# Shaping a nanobody interface against the RteC protein

The target was the RteC protein from Prevotellaceae, possibly a single domain of it: MSNKRDLKRTINYITSDLFAEGVAASLYGNKAHTEDVNALLSTIIVMHDDYIRRVSHVEPGMSAKKYFKDLKDKFNKEANEIVDQISNLV

The starting binder was a nanobody (VHH): QGQLVESGGGLVQPGGSLRLSCADAGDPFSIFMMAWYRQAPGKERELVARILSWGNPSYADFVKGRFTISRDNAKSTLYLQMNSLKPEDTAMYYCARRERGSLGYAYWGQGTRVTVSA

Backbone model:
């Protein structure tokens, strides 16, 4: 349980880590093509912007506890998918 | 270069439990991901579970719900709690470490044997 500021900070750290790993994969990976790299990095940027906005924009009619639990679960799932995509570039 | 040492394997009956440990002498701040892999006789090495430097574990479909991966940063040790073991889980289990910025580079341990007798 953390306030909105702490959650945004966590999202920033995780997406920055993913972005850095994606860049590293693009520079040294045998399977890294410009189009695939651009798509992956763009996905990470979009994910970051989307989840930062969701932290500040609670859905009307939903409890805050349920909203933030669902948001965290979705973010974690998407982050795991990004890790899989990074692995495919190497 | 880091060193990984697995322990905790052994002989267990179906339905039993084991807890695998992986002592990691490397710098904890350089970790991107740690994982457990296994290799059964005549089969390729396969991912069992992984955990990212910030947590967020992920499991292969065949082990989800029975195994739990965790890391104790204070002890620099990675764990795999294995419950409800089946004969199909018989394999050599390896700990692996991927460092930040190291593409696919993983340090591997020597493995610990798990045998689940039918």
């Amino acid at each position: 349980m953390s306030n909105k500021r702490d959650l945004k900070r966590t999202i920033n750290y995780i997406t920055s880590d993913l972005f850095a790993e994606g860049v590293a994969a693009s520079l040294y990976g045998n399977k890294a093509h410009t189009e695939d790299v651009n798509a992956l990095l763009s996905t990470i940027i979009v994910m970051h912007d989307d989840y930062i906005r969701r932290v500040s924009h609670v859905e009307p009619g939903m409890s805050a506890k349920k909203y933030f639990k669902d948001l965290k679960d979705k973010f974690n799932k998407e982050a795991n998918e990004i890790v899989d995509q990074i692995s495919n570039l190497v | 270069q880091g060193q990984l040492v697995e322990s905790g394997g052994g002989l267990v009956q179906p339905g039993g439990s084991l807890r695998l440990s992986c002592a990691d002498a490397g710098d904890p701040f350089s970790i991107f991901m740690m994982a457990w892999y296994r290799q059964a006789p005549g089969k390729e090495r396969e991912l069992v579970a992984r955990i990212l430097s910030w947590g967020n574990p992920s499991y292969a479909d065949f082990v989800k719900g029975r195994f739990t991966i965790s890391r104790d940063n204070a002890k620099s040790t990675l764990y795999l709690q294995m419950n409800s073991l089946k004969p199909e889980d018989t394999a050599m289990y390896y700990c692996a470490r991927r460092e930040r910025g190291s593409l696919g580079y993983a340090y591997w341990g020597q493995g610990t044997r798990v045998t689940v007798s039918a």

The site was largely helical, with one stretch running from target Tyr13 to Tyr28 and another from Asn76 to Ser87. All three complementarity-determining regions (CDRs) of the binder reached it. Residues are numbered sequentially along each chain, without an antibody numbering scheme. All structures and shifts in binding were computed, and none was checked by experiment.

## CDR2 and CDR1 around target Asn80 and Val83

Round 1 changed binder asparagine 56 to leucine. The asparagine had rested against target Asn76 and hydrogen-bonded to its backbone and to Asn80. In this variant, the predicted interaction was strengthened, and it became the current lead. Leu56 packed against both target asparagines, while the backbone of binder Pro57 gained a hydrogen bond to Asn80. Nonpolar packing and the new bond apparently outweighed the bonds surrendered.

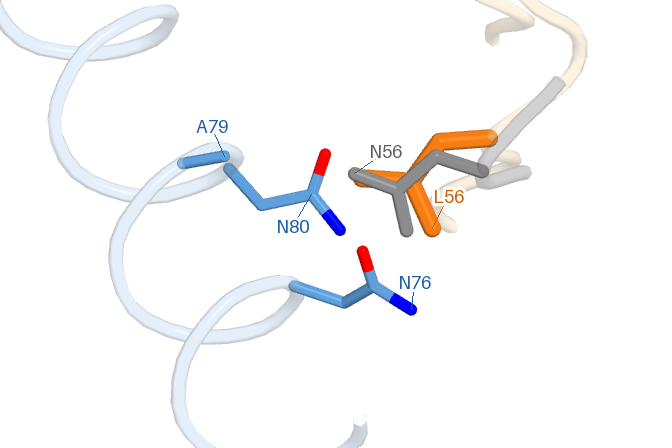
Asparagine 56 (gray) to leucine (orange), with target Asn76, Ala79 and Asn80 in blue. Here and below, any dashes link polar atoms that lie close in one sampled model; the discussion ignores those that don't recur across predictions.

Round 2 changed that same leucine 56, lying against target Asn76 and Asn80, to valine. The prediction was a far worse binder, with no reliable placement on the target. Valine is shorter and branches nearer the backbone than leucine or asparagine, so it may have fitted this surface poorly.

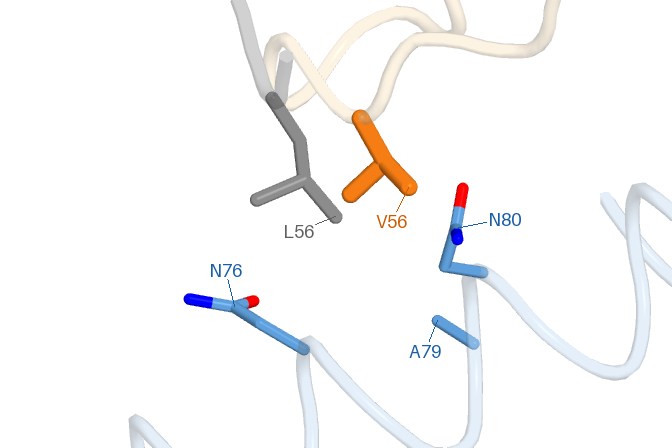
Leucine 56 to valine, beside target Asn76, Ala79 and Asn80.

Round 3 combined phenylalanine 32 to tyrosine, in CDR1, with leucine 56 to tyrosine. Phe32 had touched target Glu21 and Val83. The pair was a large predicted loss for binding and left the complex uncertain. Either the hydroxyl at 32 or the ring at 56 could have crowded the interface.

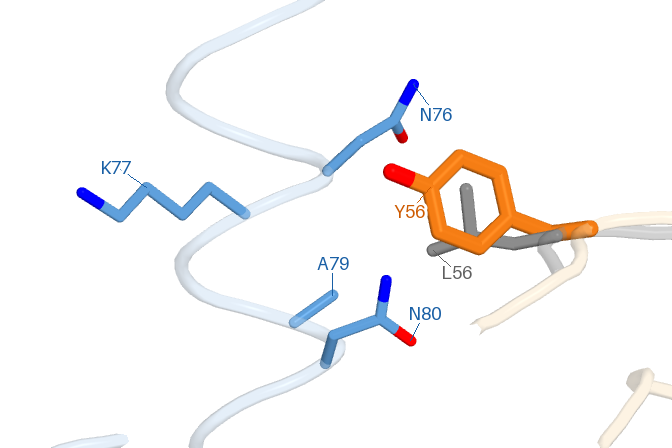
Leucine 56 to tyrosine, overlaid on the earlier pose near target Asn76, Lys77 and Asn80.

Round 4 changed methionine 33, which lay against target Val83 in the current lead, to serine. With serine in place, the binder was expected to bind much more loosely, and no dependable arrangement emerged. The small polar residue probably withdrew hydrophobic support from Val83 or from the binder's own loops.

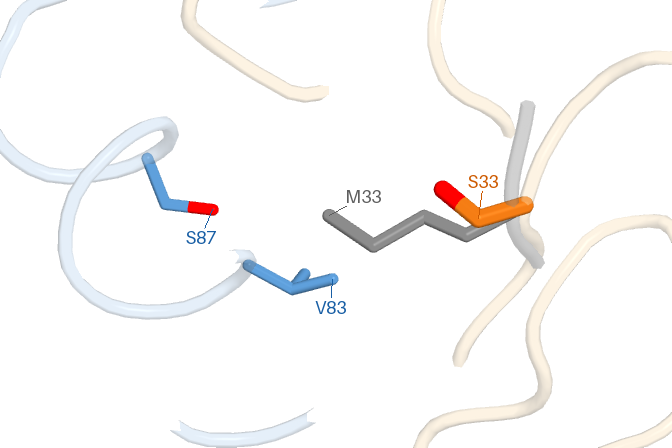
Methionine 33 to serine, overlaid on the earlier pose near target Val83 and Ser87.

Round 5 changed leucine 52, another neighbor of target Val83, to asparagine, and leucine 56 to phenylalanine. Modelled binding was severely impaired, and the new contacts could not be assigned. Polarity beside the valine and bulk beside target Asn76 were both plausible causes.

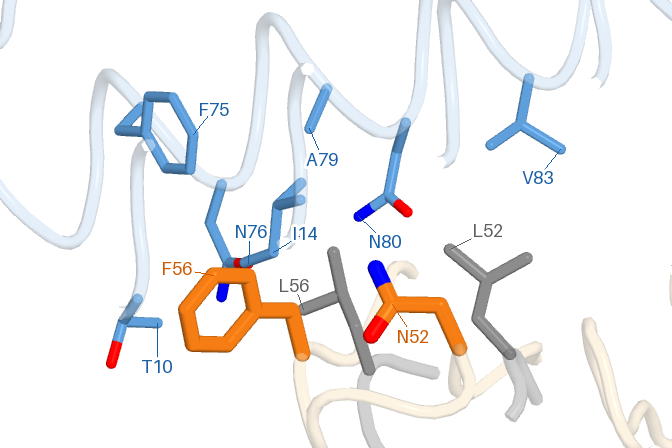
Leucine 52 to asparagine and leucine 56 to phenylalanine, with target Asn76, Asn80 and Val83.

## The loops facing target Glu21, Tyr28 and Val83

Round 6 changed glycine 101 to proline and leucine 103 to histidine, both in CDR3. The glycine backbone had hydrogen-bonded to target Glu21, and the leucine had leaned on Tyr28. Predicted binding went down sharply, leaving no trustworthy pose. Proline lacks a backbone hydrogen to donate and histidine is more polar than leucine, so either contact may have suffered.

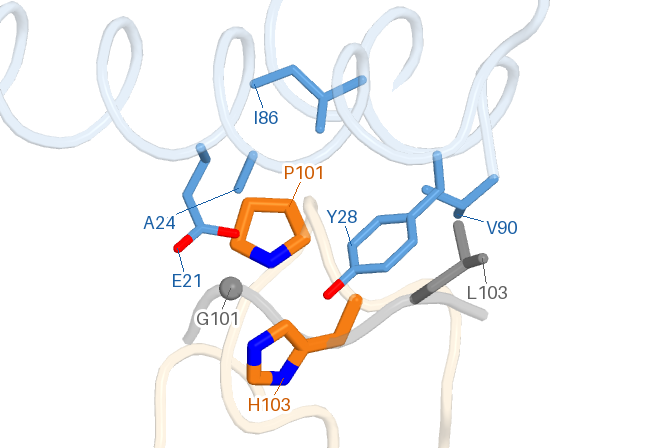
Glycine 101 to proline and leucine 103 to histidine, overlaid on the earlier pose near target Glu21 and Tyr28.

Round 7 paired leucine 52 to phenylalanine, at target Val83, with leucine 56 to valine, at Asn76 and Asn80. The computed interaction was greatly weakened and its geometry unresolved. Val56 had done as much alone, so little could be learned about Phe52.

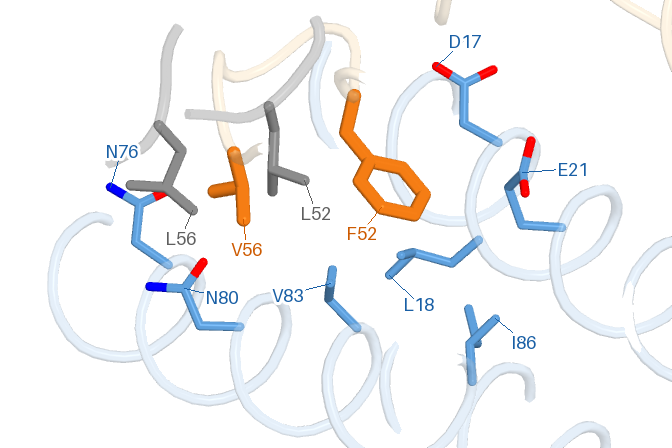
Leucine 52 to phenylalanine and leucine 56 to valine, with target Asn76, Asn80 and Val83.

Round 8 changed phenylalanine 32, the ring against target Glu21 and Val83, to asparagine, and leucine 56 to histidine. The result was a much poorer predicted binder that could not be placed with confidence. Both changes made a hydrophobic contact more polar, a possible cause, but their effects could not be separated.

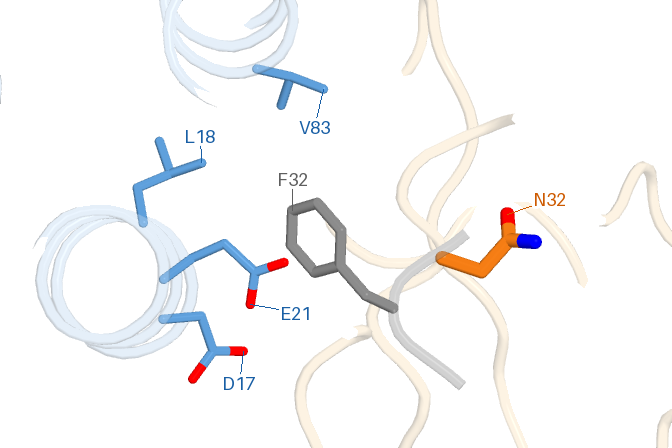
Phenylalanine 32 to asparagine, with target Asp17, Leu18, Glu21 and Val83.

Round 9 changed glycine 101, the backbone partner of target Glu21, to isoleucine. This was a predicted loss for binding. Ile101 kept the hydrogen bond and reached target Ile86 and Ser87, and binder Arg100 gained packing against Glu21, but binder Leu103 lost its contact with target Tyr28. A side chain branched so near the backbone may have shifted the loop.

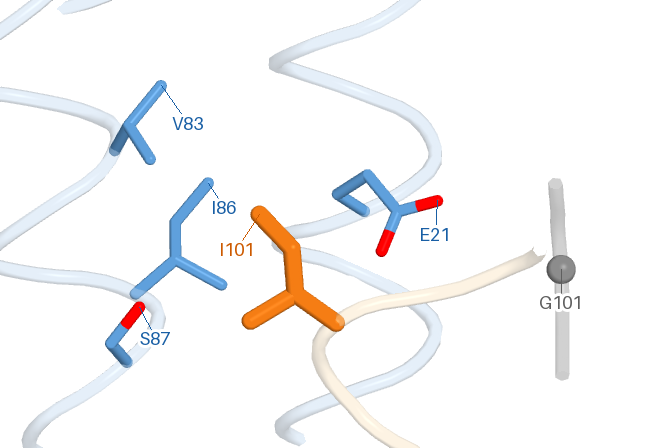
Glycine 101 to isoleucine, with the earlier binder overlaid on the new pose near target Glu21, Ile86 and Ser87.

Round 10 changed serine 53, which only grazed target Asp17, to aspartate, and leucine 56 to tyrosine. With both in place, the binder was predicted to hold the target far more loosely, in no well-defined orientation. Repulsion between the aspartates was one possible reason, and the large ring at 56 another.

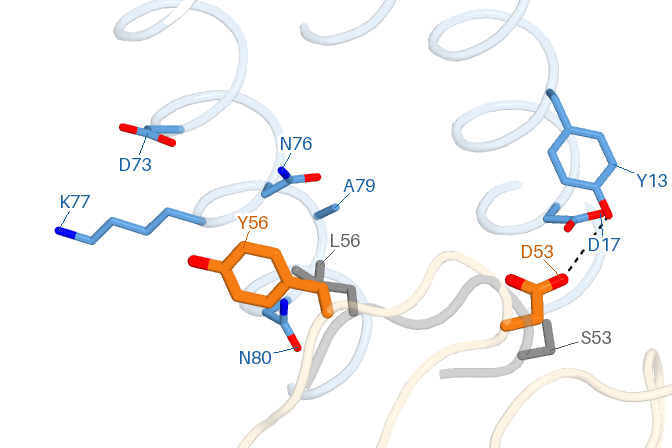
Serine 53 to aspartate and leucine 56 to tyrosine, with target Asp17, Asn76 and Asn80.

Round 11 changed leucine 52 to methionine and serine 58 to lysine. The leucine had packed against target Val83, whereas the serine had scarcely reached Asn80. Predicted binding was improved, and both changes joined Leu56 in the current lead. Met52 still met Val83, while Lys58 lay along Asn80 and formed a salt bridge with target Asp84. The gain could have come from methionine's flexibility, lysine's reach, or both.

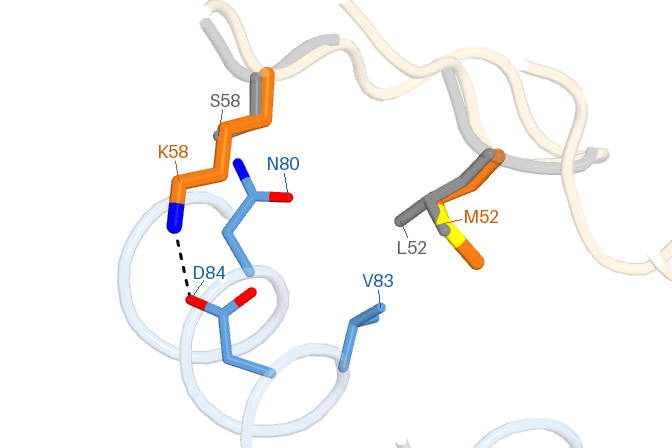
Leucine 52 to methionine and serine 58 to lysine, with target Asn80, Val83 and Asp84.

Round 12 changed leucine 103, the contact with target Tyr28, to phenylalanine. Computed binding went down. Phe103 still touched Tyr28, so the contacts did not explain the decline.

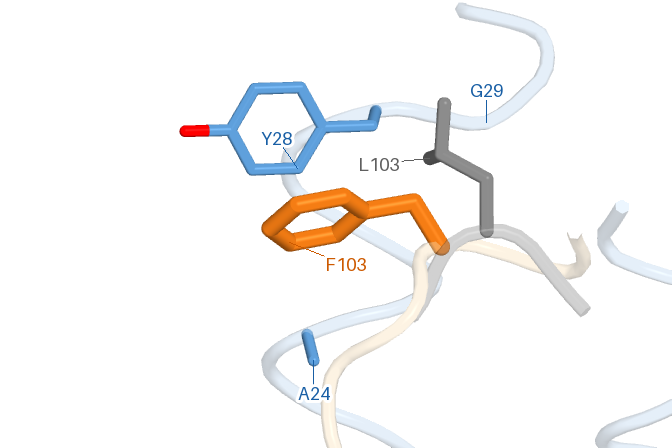
Leucine 103 to phenylalanine, with target Ala24, Tyr28 and Gly29.

## The target's acidic residues: Asp84, Glu21 and Asp17

Round 13 changed lysine 58, which touched target Asn80 and paired with Asp84, to asparagine. The predicted interaction was essentially preserved, and the current lead kept lysine. Asn58 retained the packing without the salt bridge, suggesting that the bridge added little, perhaps because binder Arg50 already engaged Asp84.

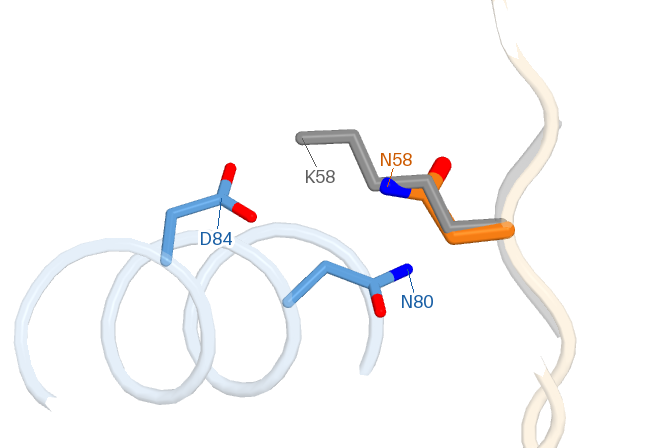
Lysine 58 to asparagine, with target Asn80 and Asp84.

Round 14 changed arginine 98, a CDR3 residue in marginal contact with target Ser87, to lysine. This gave a better predicted binder, which became the current lead. Lys98 formed a salt bridge with target Glu21. Since both side chains are positive, the benefit probably lay in where the charge sat.

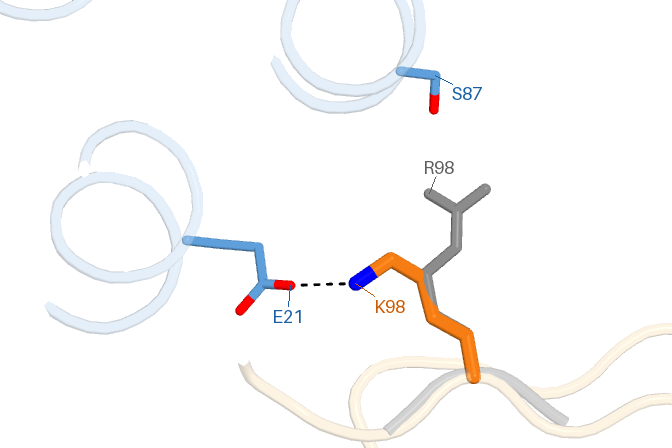
Arginine 98 to lysine, with target Glu21 and Ser87.

Round 15 changed proline 57 to threonine and glycine 101 to leucine. Their backbones had hydrogen-bonded to target Asn80 and Glu21, respectively. The pair was roughly binding-neutral in the prediction and was not carried forward. Both bonds survived and Leu101 met target Ala20 and Ala24, although binder Lys58 no longer packed against Asn80. Gains and losses may have cancelled. Unlike the Ile101 variant, this one kept the Tyr28 contact, possibly because leucine branches farther from the backbone.

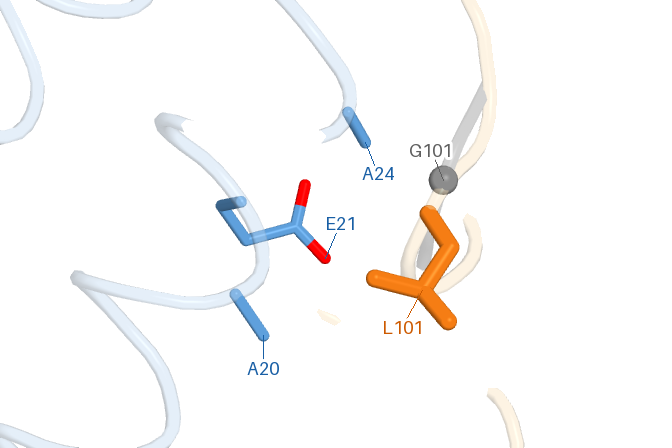
Glycine 101 to leucine, with target Ala20, Glu21 and Ala24.

Round 16 changed arginine 100 to glycine. The arginine had made a hydrogen bond to target Tyr13 and a salt bridge with Asp17. Without it, the binder was expected to bind far more weakly, and its position became uncertain. Losing both polar contacts was the likely cause, perhaps compounded by a more flexible CDR3.

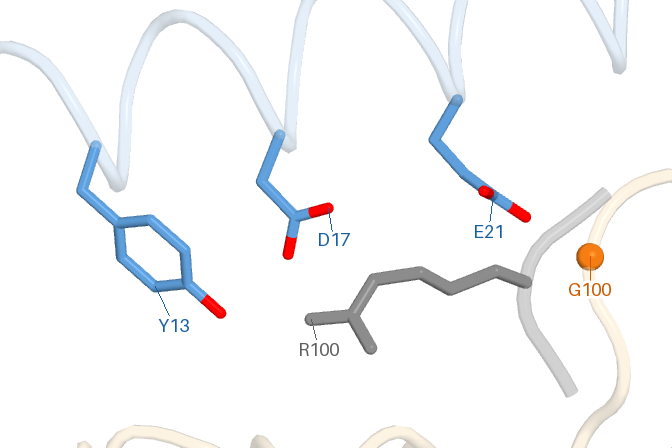
Arginine 100 to glycine, overlaid on the earlier pose near target Tyr13, Asp17 and Glu21.

Round 17 changed arginine 50 to glycine. This CDR2 arginine had hydrogen-bonded to the backbone and side chain of target Asn80, packed against Val83 and paired with Asp84. Modelled binding was heavily impaired, with no credible complex. Glycine could replace none of these side-chain contacts, which probably accounted for the loss.

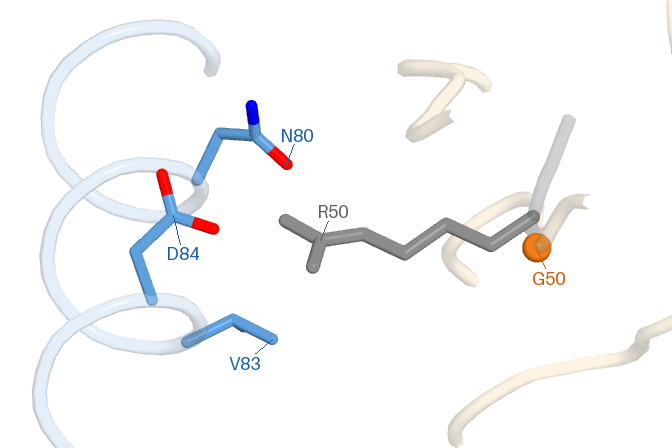
Arginine 50 to glycine, with target Asn80, Val83 and Asp84.

## The interface as a whole

The best design overall was the lead established in round 14: QGQLVESGGGLVQPGGSLRLSCADAGDPFSIFMMAWYRQAPGKERELVARIMSWGLPKYADFVKGRFTISRDNAKSTLYLQMNSLKPEDTAMYYCARKERGSLGYAYWGQGTRVTVSA

It carried Met52, Leu56, Lys58 and Lys98. Its interface was modelled with confidence, and its predicted binding was far better than that of the starting nanobody.

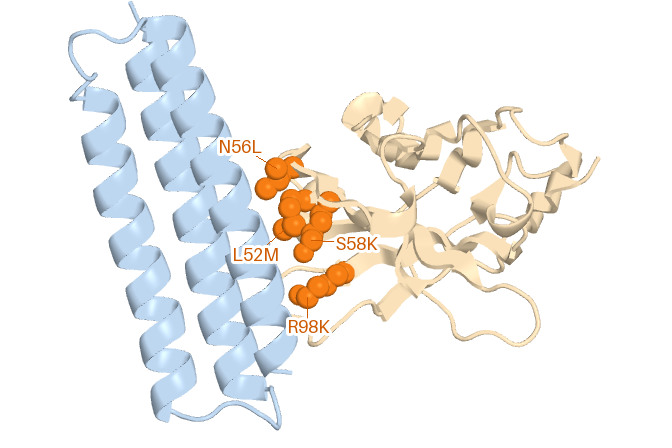
The final complex, with the target in pale blue, the binder in pale orange and the side chains that differ from the start as orange spheres.

The predictions favored a binder that met the target's acidic residues with well-placed positive charges: Arg50 at Asp84, Arg100 at Asp17 and Lys98 at Glu21. A second charge at Asp84 seemed optional, since asparagine served about as well as lysine at binder position 58.

Around these charges they favored hydrophobic packing, with binder Met33 and Met52 on target Val83, Leu56 on Asn76 and Asn80, and leucine rather than phenylalanine at 103 on Tyr28. Binder Phe32 finished against target Asp17 and Glu21, and Trp54 against Ile14, Asp17 and Leu18, though the former was never changed alone and the latter never changed at all. The binder's backbone at 57 and 101 supplied further hydrogen bonds.

The predictions argued against glycine at 50 or 100, serine at 33, valine at 56 and isoleucine at 101. Aromatic residues at 56 and proline at 101 also appeared only in much weaker predicted binders, but always alongside a second change, so the case against them was less certain.